The target is a tail fiber assembly protein from Xenorhabdus, possibly just one domain of it.

Target sequence: MNYYYSAQKNGFYPVSMKQDYLHSDSWPEDGIEVDENVFTEFAGNIPPEGKMRIAGDDGLPAWGNIPQPTKEELKQQAERKKQSLLNNADKQIMRLERIIKRNIATDDEVNRLDNWELYSIELSRLDCSKGPDINWPEKPE

The starting binder is an 85-residue helical miniprotein: RKMSFKELSRKIISAAGNPRLAQQVIESLSDFIEENPDDLDEEDVEAFLEQNKDLFEEFIDSLPPLEREKLAEAIKEFLRDLINR

Modelled complex:
Amino acid sequence: MNYYYSAQKNGFYPVSMKQDYLHSDSWPEDGIEVDENVFTEFAGNIPPEGKMRIAGDDGLPAWGNIPQPTKEELKQQAERKKQSLLNNADKQIMRLERIIKRNIATDDEVNRLDNWELYSIELSRLDCSKGPDINWPEKPE
Amino acid sequence: RKMSFKELSRKIISAAGNPRLAQQVIESLSDFIEENPDDLDEEDVEAFLEQNKDLFEEFIDSLPPLEREKLAEAIKEFLRDLINR
């Protein structure tokens, strides 16, 4: 089976599905027909270590180095992680508060609530602009 | 049969036209899995998707149109399967 490779999209389109793509107005304008072994190498197989498929200067797929994340990308990654950890901490806090409100909490559960609240506060104060240099607090037990 | 994170990551890489977005999507999913080893429910998955909405929308929009729904559903199915582990 042959494929159409679009350098602009950096993606493969099966030739057998060309009419479906044309019907949906999504067939690439800049494609080059390649055979299945090109598809297998660049889309089927696991990329070589440290490499990603990129569009080569000749309009064909090539292996390129994984780009270093930008400062903004590192900040966004950290912000997403921080919010994910805060959401989980909120869940733990709400569950423990319910147990305490029902007057069935053990001393351990009271201590766990204190620990999760401190953890949440530490998280909320992290400066995500420091990306890879962030000291993530240790998740409570 | 449940899809492993390795299999999902391969689908993301194979479909991606934008390697930087693909890496960010994979990292976001990896962090979610590591941060939620237990006690994962549907509300957690919904919160994760909302928190990462802009990233996932940008990634999905970068795909060929016919691939968009397939890959979006694969990601959602993977996340739902985490609830049942």

The site runs from the target's Asn10 and Tyr21, past Met52 and Arg53, to the helix bearing Arg80 and Lys91. All structures and binding outcomes here are computed estimates, and none has been measured.

## Round 1

What does A16L/F32L/N52M do to the starting binder?

Prediction: The modelled interaction gets much weaker. Binder loop residue Ala16 originally hydrogen-bonds through its backbone to target Arg53, while Asn52 grazes target Arg80 and Phe32 has no steady partner. The variant cannot be placed reliably, so the cause is unclear.

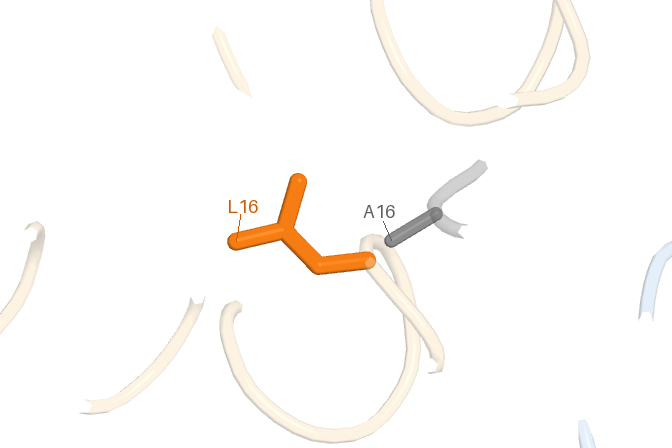
A16L with no target residue near enough to draw; close-ups show old side chains gray, new ones orange and target residues blue. Throughout, dashed lines are the polar contacts of just the one model drawn; the text goes by what most predictions agree on, which may be fewer bonds.

## Round 2

How does S14A/A16K/E35D fare?

Prediction: Again the modelled interaction is far weaker, with no trustworthy arrangement. The edits remove binder Ser14's hydroxyl near target Ala43, put a positive charge near target Arg53, and shorten binder Glu35, which hydrogen-bonds to target Ser84. Any could matter. The starting design remains the current lead.

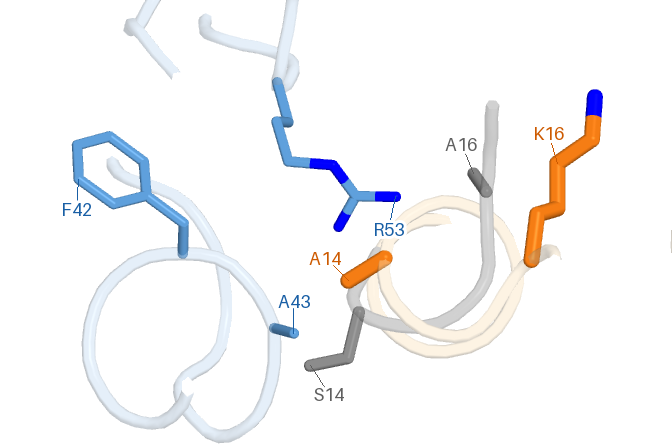
S14A/A16K beside target Phe42, Ala43 and Arg53.

## Round 3

What follows from P19Q, in the binder's second helix?

Prediction: The modelled interaction gets much stronger, making this the current lead. Binder Pro19 rests against target Met52; Gln19 also reaches target Arg53, whose backbone-mediated hydrogen bond with binder Ser14 gives way to one with Ile13. A longer, flexible side chain probably fits this spot better than proline's ring.

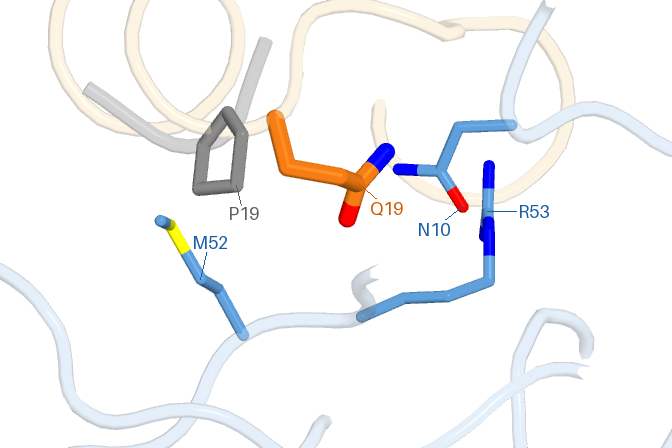
P19Q beside target Asn10, Met52 and Arg53.

## Round 4

What happens with R10L/Q23I/D31F?

Prediction: The modelled interaction strengthens, and all three edits carry forward. Binder Leu10 adds target Asn45 to arginine's contact with Ile46, and binder Ile23 adds target Met52 to glutamine's contact with Ile66. Where binder Asp31 has no steady partner, Phe31 lies against target Lys81, Ser84 and Leu85. Burying more nonpolar surface plausibly helps, though no edit can claim sole credit.

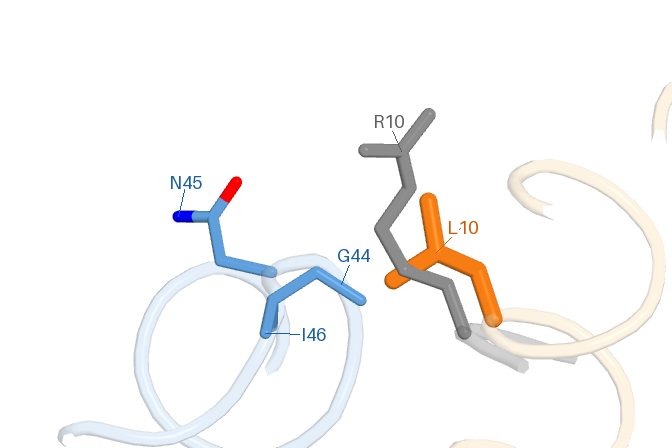
R10L beside target Gly44, Asn45 and Ile46.

## Round 5

How does the binder's first loop respond to G17K?

Prediction: The modelled interaction gets weaker, so the edit is dropped. Binder Lys17 keeps glycine's backbone hydrogen bond to target Asn10 and touches target Gly11 and Tyr13, but binder Pro64 loses Tyr13. The loop may need glycine's small size or backbone freedom.

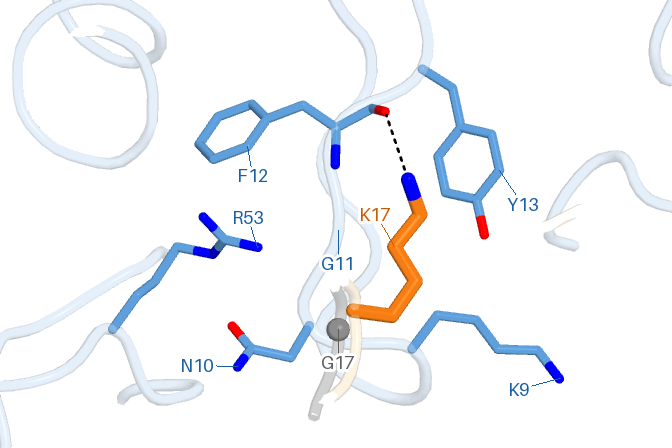
G17K beside target Lys9, Asn10, Gly11 and Tyr13.

## Round 6

What does D39L/Q51N/E67R bring?

Prediction: A stronger modelled interaction makes this the current lead. Binder Asn51 keeps glutamine's contact with target Gln83 and hydrogen-bonds to target Arg80's backbone. Binder Glu67 only brushes target Tyr21, whereas Arg67 hydrogen-bonds to it and to target Phe12's backbone. These bonds may outweigh the salt bridge to target Arg95 lost with binder Asp39.

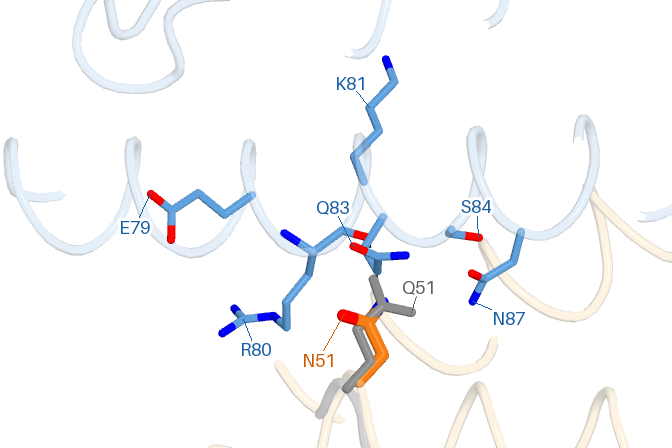
Q51N beside target Arg80, Gln83 and Ser84.

## Round 7

Where does F31K/L39M/L55K leave the design?

Prediction: The modelled interaction is much weaker, and no dependable complex emerges. Binder Phe31 and Leu55 had rested near target Lys81 and Arg80, respectively, so lysines may trade nonpolar contact for repulsion. The part played by binder Met39 is unknown.

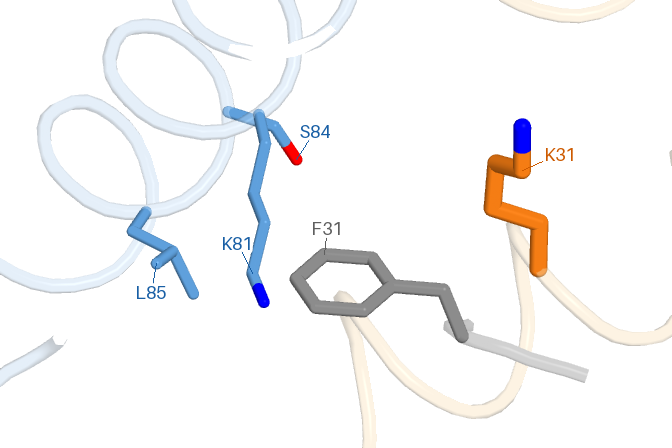
F31K beside target Lys81, Ser84 and Leu85.

## Round 8

What is the effect of I13W/G17Y/L66M?

Prediction: The modelled interaction weakens. Binder Trp13 still meets target Pro47 but lacks isoleucine's backbone bond to target Arg53, and binder Met66 loses target Ser24. Binder Tyr17 gains a hydrogen bond to target Tyr13, yet binder Ser14 leaves target Phe39 and Ala43. The added bulk may displace the first helix.

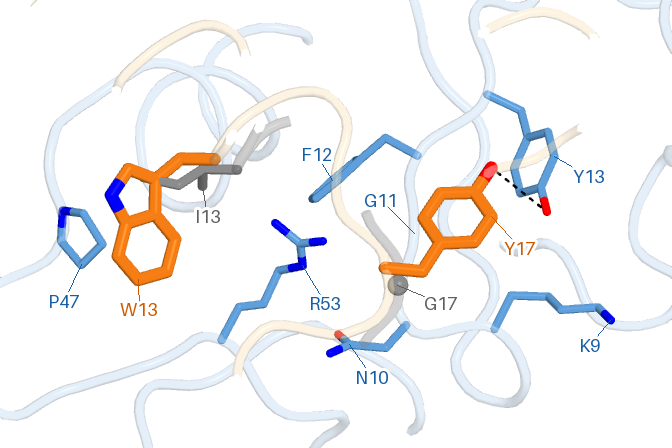
I13W/G17Y beside target Asn10, Tyr13, Pro47 and Arg53.

## Round 9

What about L66M alone?

Prediction: The modelled interaction is about the same, and leucine stays. Both side chains reach from the binder's fourth helix to target Asp20, Tyr21 and Ser24. This points to I13W or G17Y as the likelier trouble in round 8.

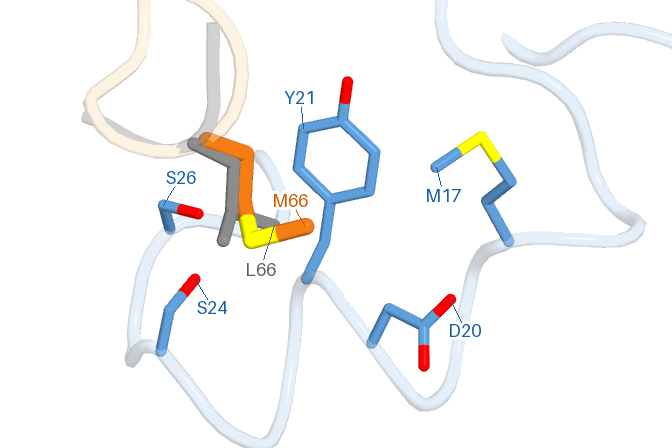
L66M beside target Asp20, Tyr21 and Ser24.

## Round 10

Does L39E shift the balance?

Prediction: The modelled interaction hardly changes, so the current lead stands. Binder Leu39 hydrogen-bonds to target Lys91 through its backbone, while Glu39 finds no steady partner despite the positive charges nearby. This loop position seems to contribute little.

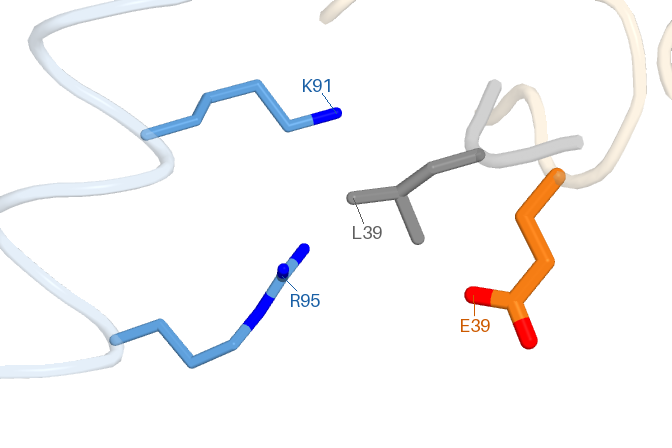
L39E beside target Lys91 and Arg95.

## Round 11

How does Q19H/L39Y/L40K compare?

Prediction: The modelled interaction gets much weaker. Binder His19 keeps glutamine's partners and adds hydrogen bonding to target Arg53. Binder Tyr39 loses target Lys91, and binder position 40 has no steady target contact before or after. These contacts do not explain so large a drop.

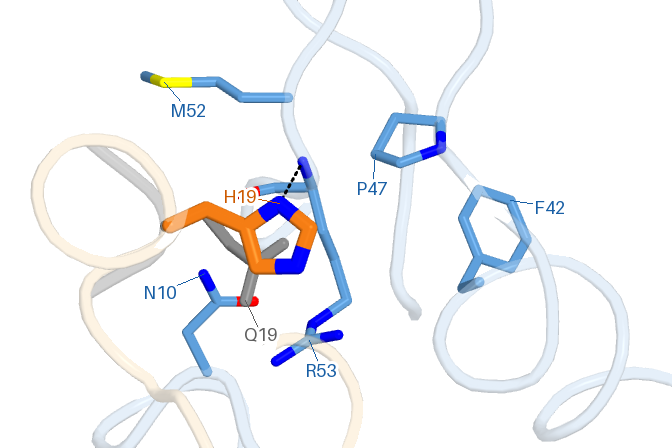
Q19H beside target Pro47, Met52 and Arg53.

## Round 12

What comes of L10F/I13V/Q24N?

Prediction: A weaker modelled interaction results. Binder Phe10 shifts from target Ile46 toward Ala43 and Gly44, Val13 lacks the backbone bond to target Arg53, and Asn24 stays peripheral. Binder Arg20 also loses its bonds to target Gln68 and Glu73, suggesting that the helices sit differently.

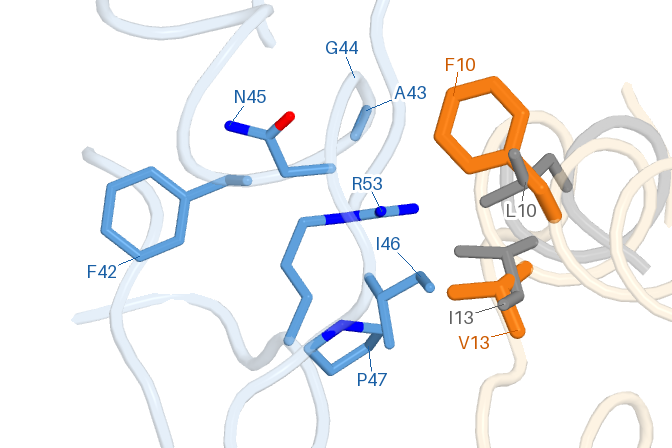
L10F/I13V beside target Gly44, Ile46, Pro47 and Arg53.

## Round 13

What does G17K do in the current lead, which has changed since round 5?

Prediction: The modelled interaction weakens here too. Binder Lys17 preserves the backbone bond to target Asn10 but now lies close to target Lys9. Repulsion may add to the cost of replacing glycine.

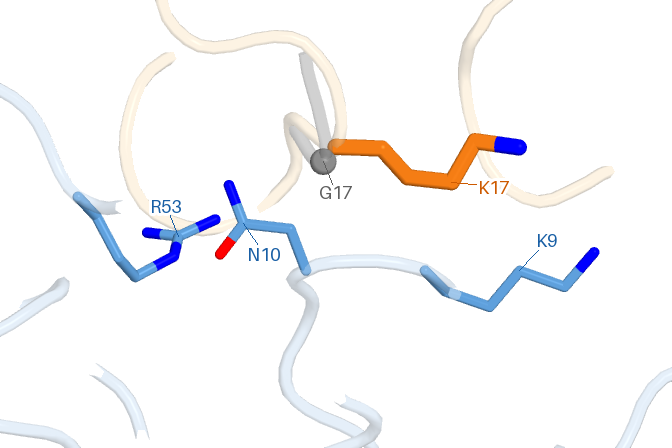
G17K beside target Lys9, Asn10 and Arg53.

## Round 14

What happens when E35L removes a charge from the second helix?

Prediction: The modelled interaction holds roughly steady, and glutamate is kept. Binder Glu35 forms a salt bridge with target Lys139, whereas Leu35 leans against target Ser84 and Leu85. The nonpolar contact apparently makes up for the ion pair.

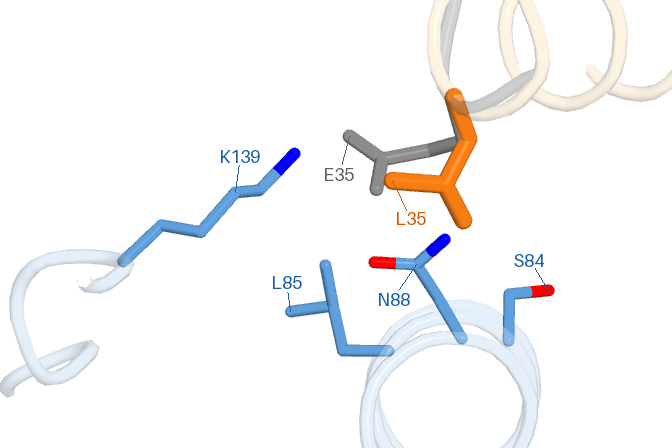
E35L beside target Ser84, Leu85 and Lys139.

## Round 15

How does R20Y play out?

Prediction: The modelled interaction is essentially unchanged, so arginine remains. Binder Arg20 touches target Pro67, hydrogen-bonds to Gln68's backbone and forms a salt bridge with Glu73. Binder Tyr20 covers target Ile66 and Pro67 and hydrogen-bonds to Glu73. Both offer a flat surface and a hydrogen-bond donor, which may explain the tie.

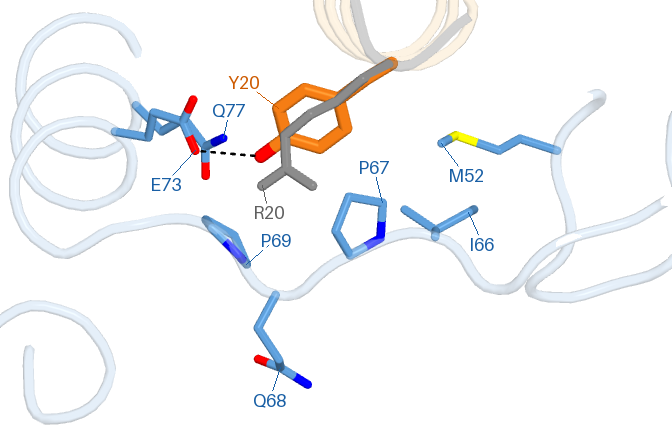
R20Y beside target Ile66, Pro67, Gln68 and Glu73.

## Round 16

What does I13Q/Q19P/R67D produce?

Prediction: The modelled interaction becomes far weaker. Binder Pro19 only skims target Met52 and Arg53, binder Gln13 loses the backbone bond to Arg53, and binder Asp67 keeps target Tyr21 but loses Phe12. Binder Ala16 and Gly17 also lose their backbone bonds. Given round 3, proline probably bears some of the blame.

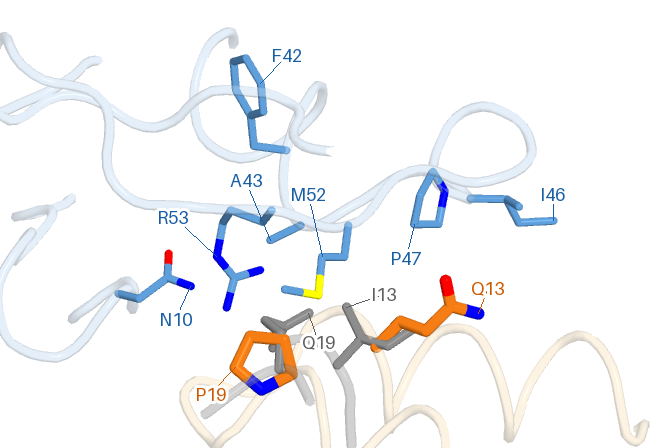
I13Q/Q19P beside target Pro47, Met52 and Arg53.

## Round 17

How does the interface respond to L10W/S14F/G17Y?

Prediction: The modelled interaction gets much weaker. Binder Trp10 hydrogen-bonds to the backbone of target Ala43 and Gly44 but leaves Ile46. Binder Phe14 keeps target Phe39 and loses Ala43, while binder Tyr17 gains target Tyr13 and loses the bond to Asn10. Together, the rings may crowd this region.

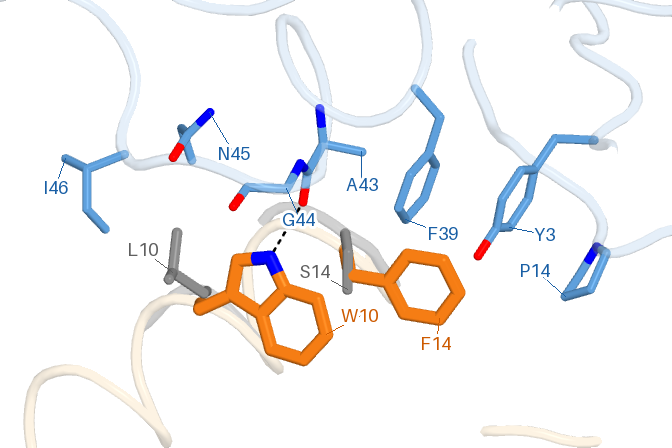
L10W/S14F beside target Phe39, Ala43, Gly44 and Ile46.

## What the predictions favor

The best design is the round 6 lead, carrying R10L/P19Q/Q23I/D31F/D39L/Q51N/E67R. Its modelled interaction is much stronger than the starting binder's, and its interface is confidently predicted.

Final sequence: RKMSFKELSLKIISAAGNQRLAIQVIESLSFFIEENPDLLDEEDVEAFLENNKDLFEEFIDSLPPLRREKLAEAIKEFLRDLINR

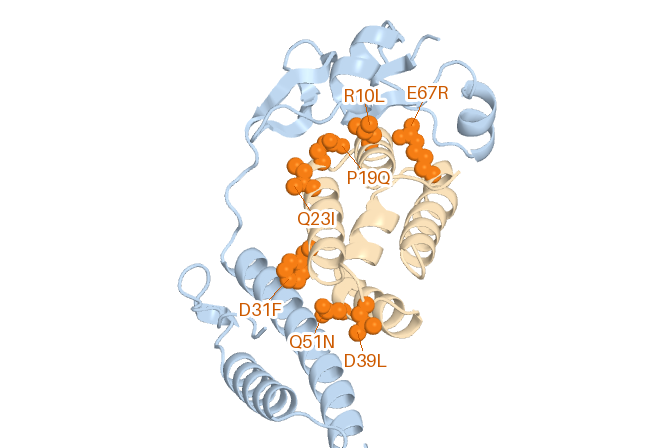
The final complex, with the target pale blue, the binder pale orange and side chains changed from the start as orange spheres.

Around target Met52 and Arg53, the predictions favor binder Gln19 over proline, the clearest single gain. They also favor keeping binder Ile13, Ala16 and Gly17, whose backbones bond to target Arg53 and Asn10, and a small Ser14 against target Phe39 and Ala43.

Nonpolar contact comes from binder Leu10 at target Ile46, Ile23 at target Met52 and Ile66, Phe31 at target Leu85, and Leu55 at target Arg80. Binder Asn51 and Arg67 donate hydrogen bonds to the target's backbone. Support for these choices comes only from grouped edits.

There is latitude at binder positions 20 (arginine or tyrosine), 35 (glutamate or leucine), 39 (leucine or glutamate) and 66 (leucine or methionine). The predictions argue against lysine at 17 and, less directly, against aromatic bulk at 10, 13, 14 and 17 or lysines facing target Arg80 and Lys81.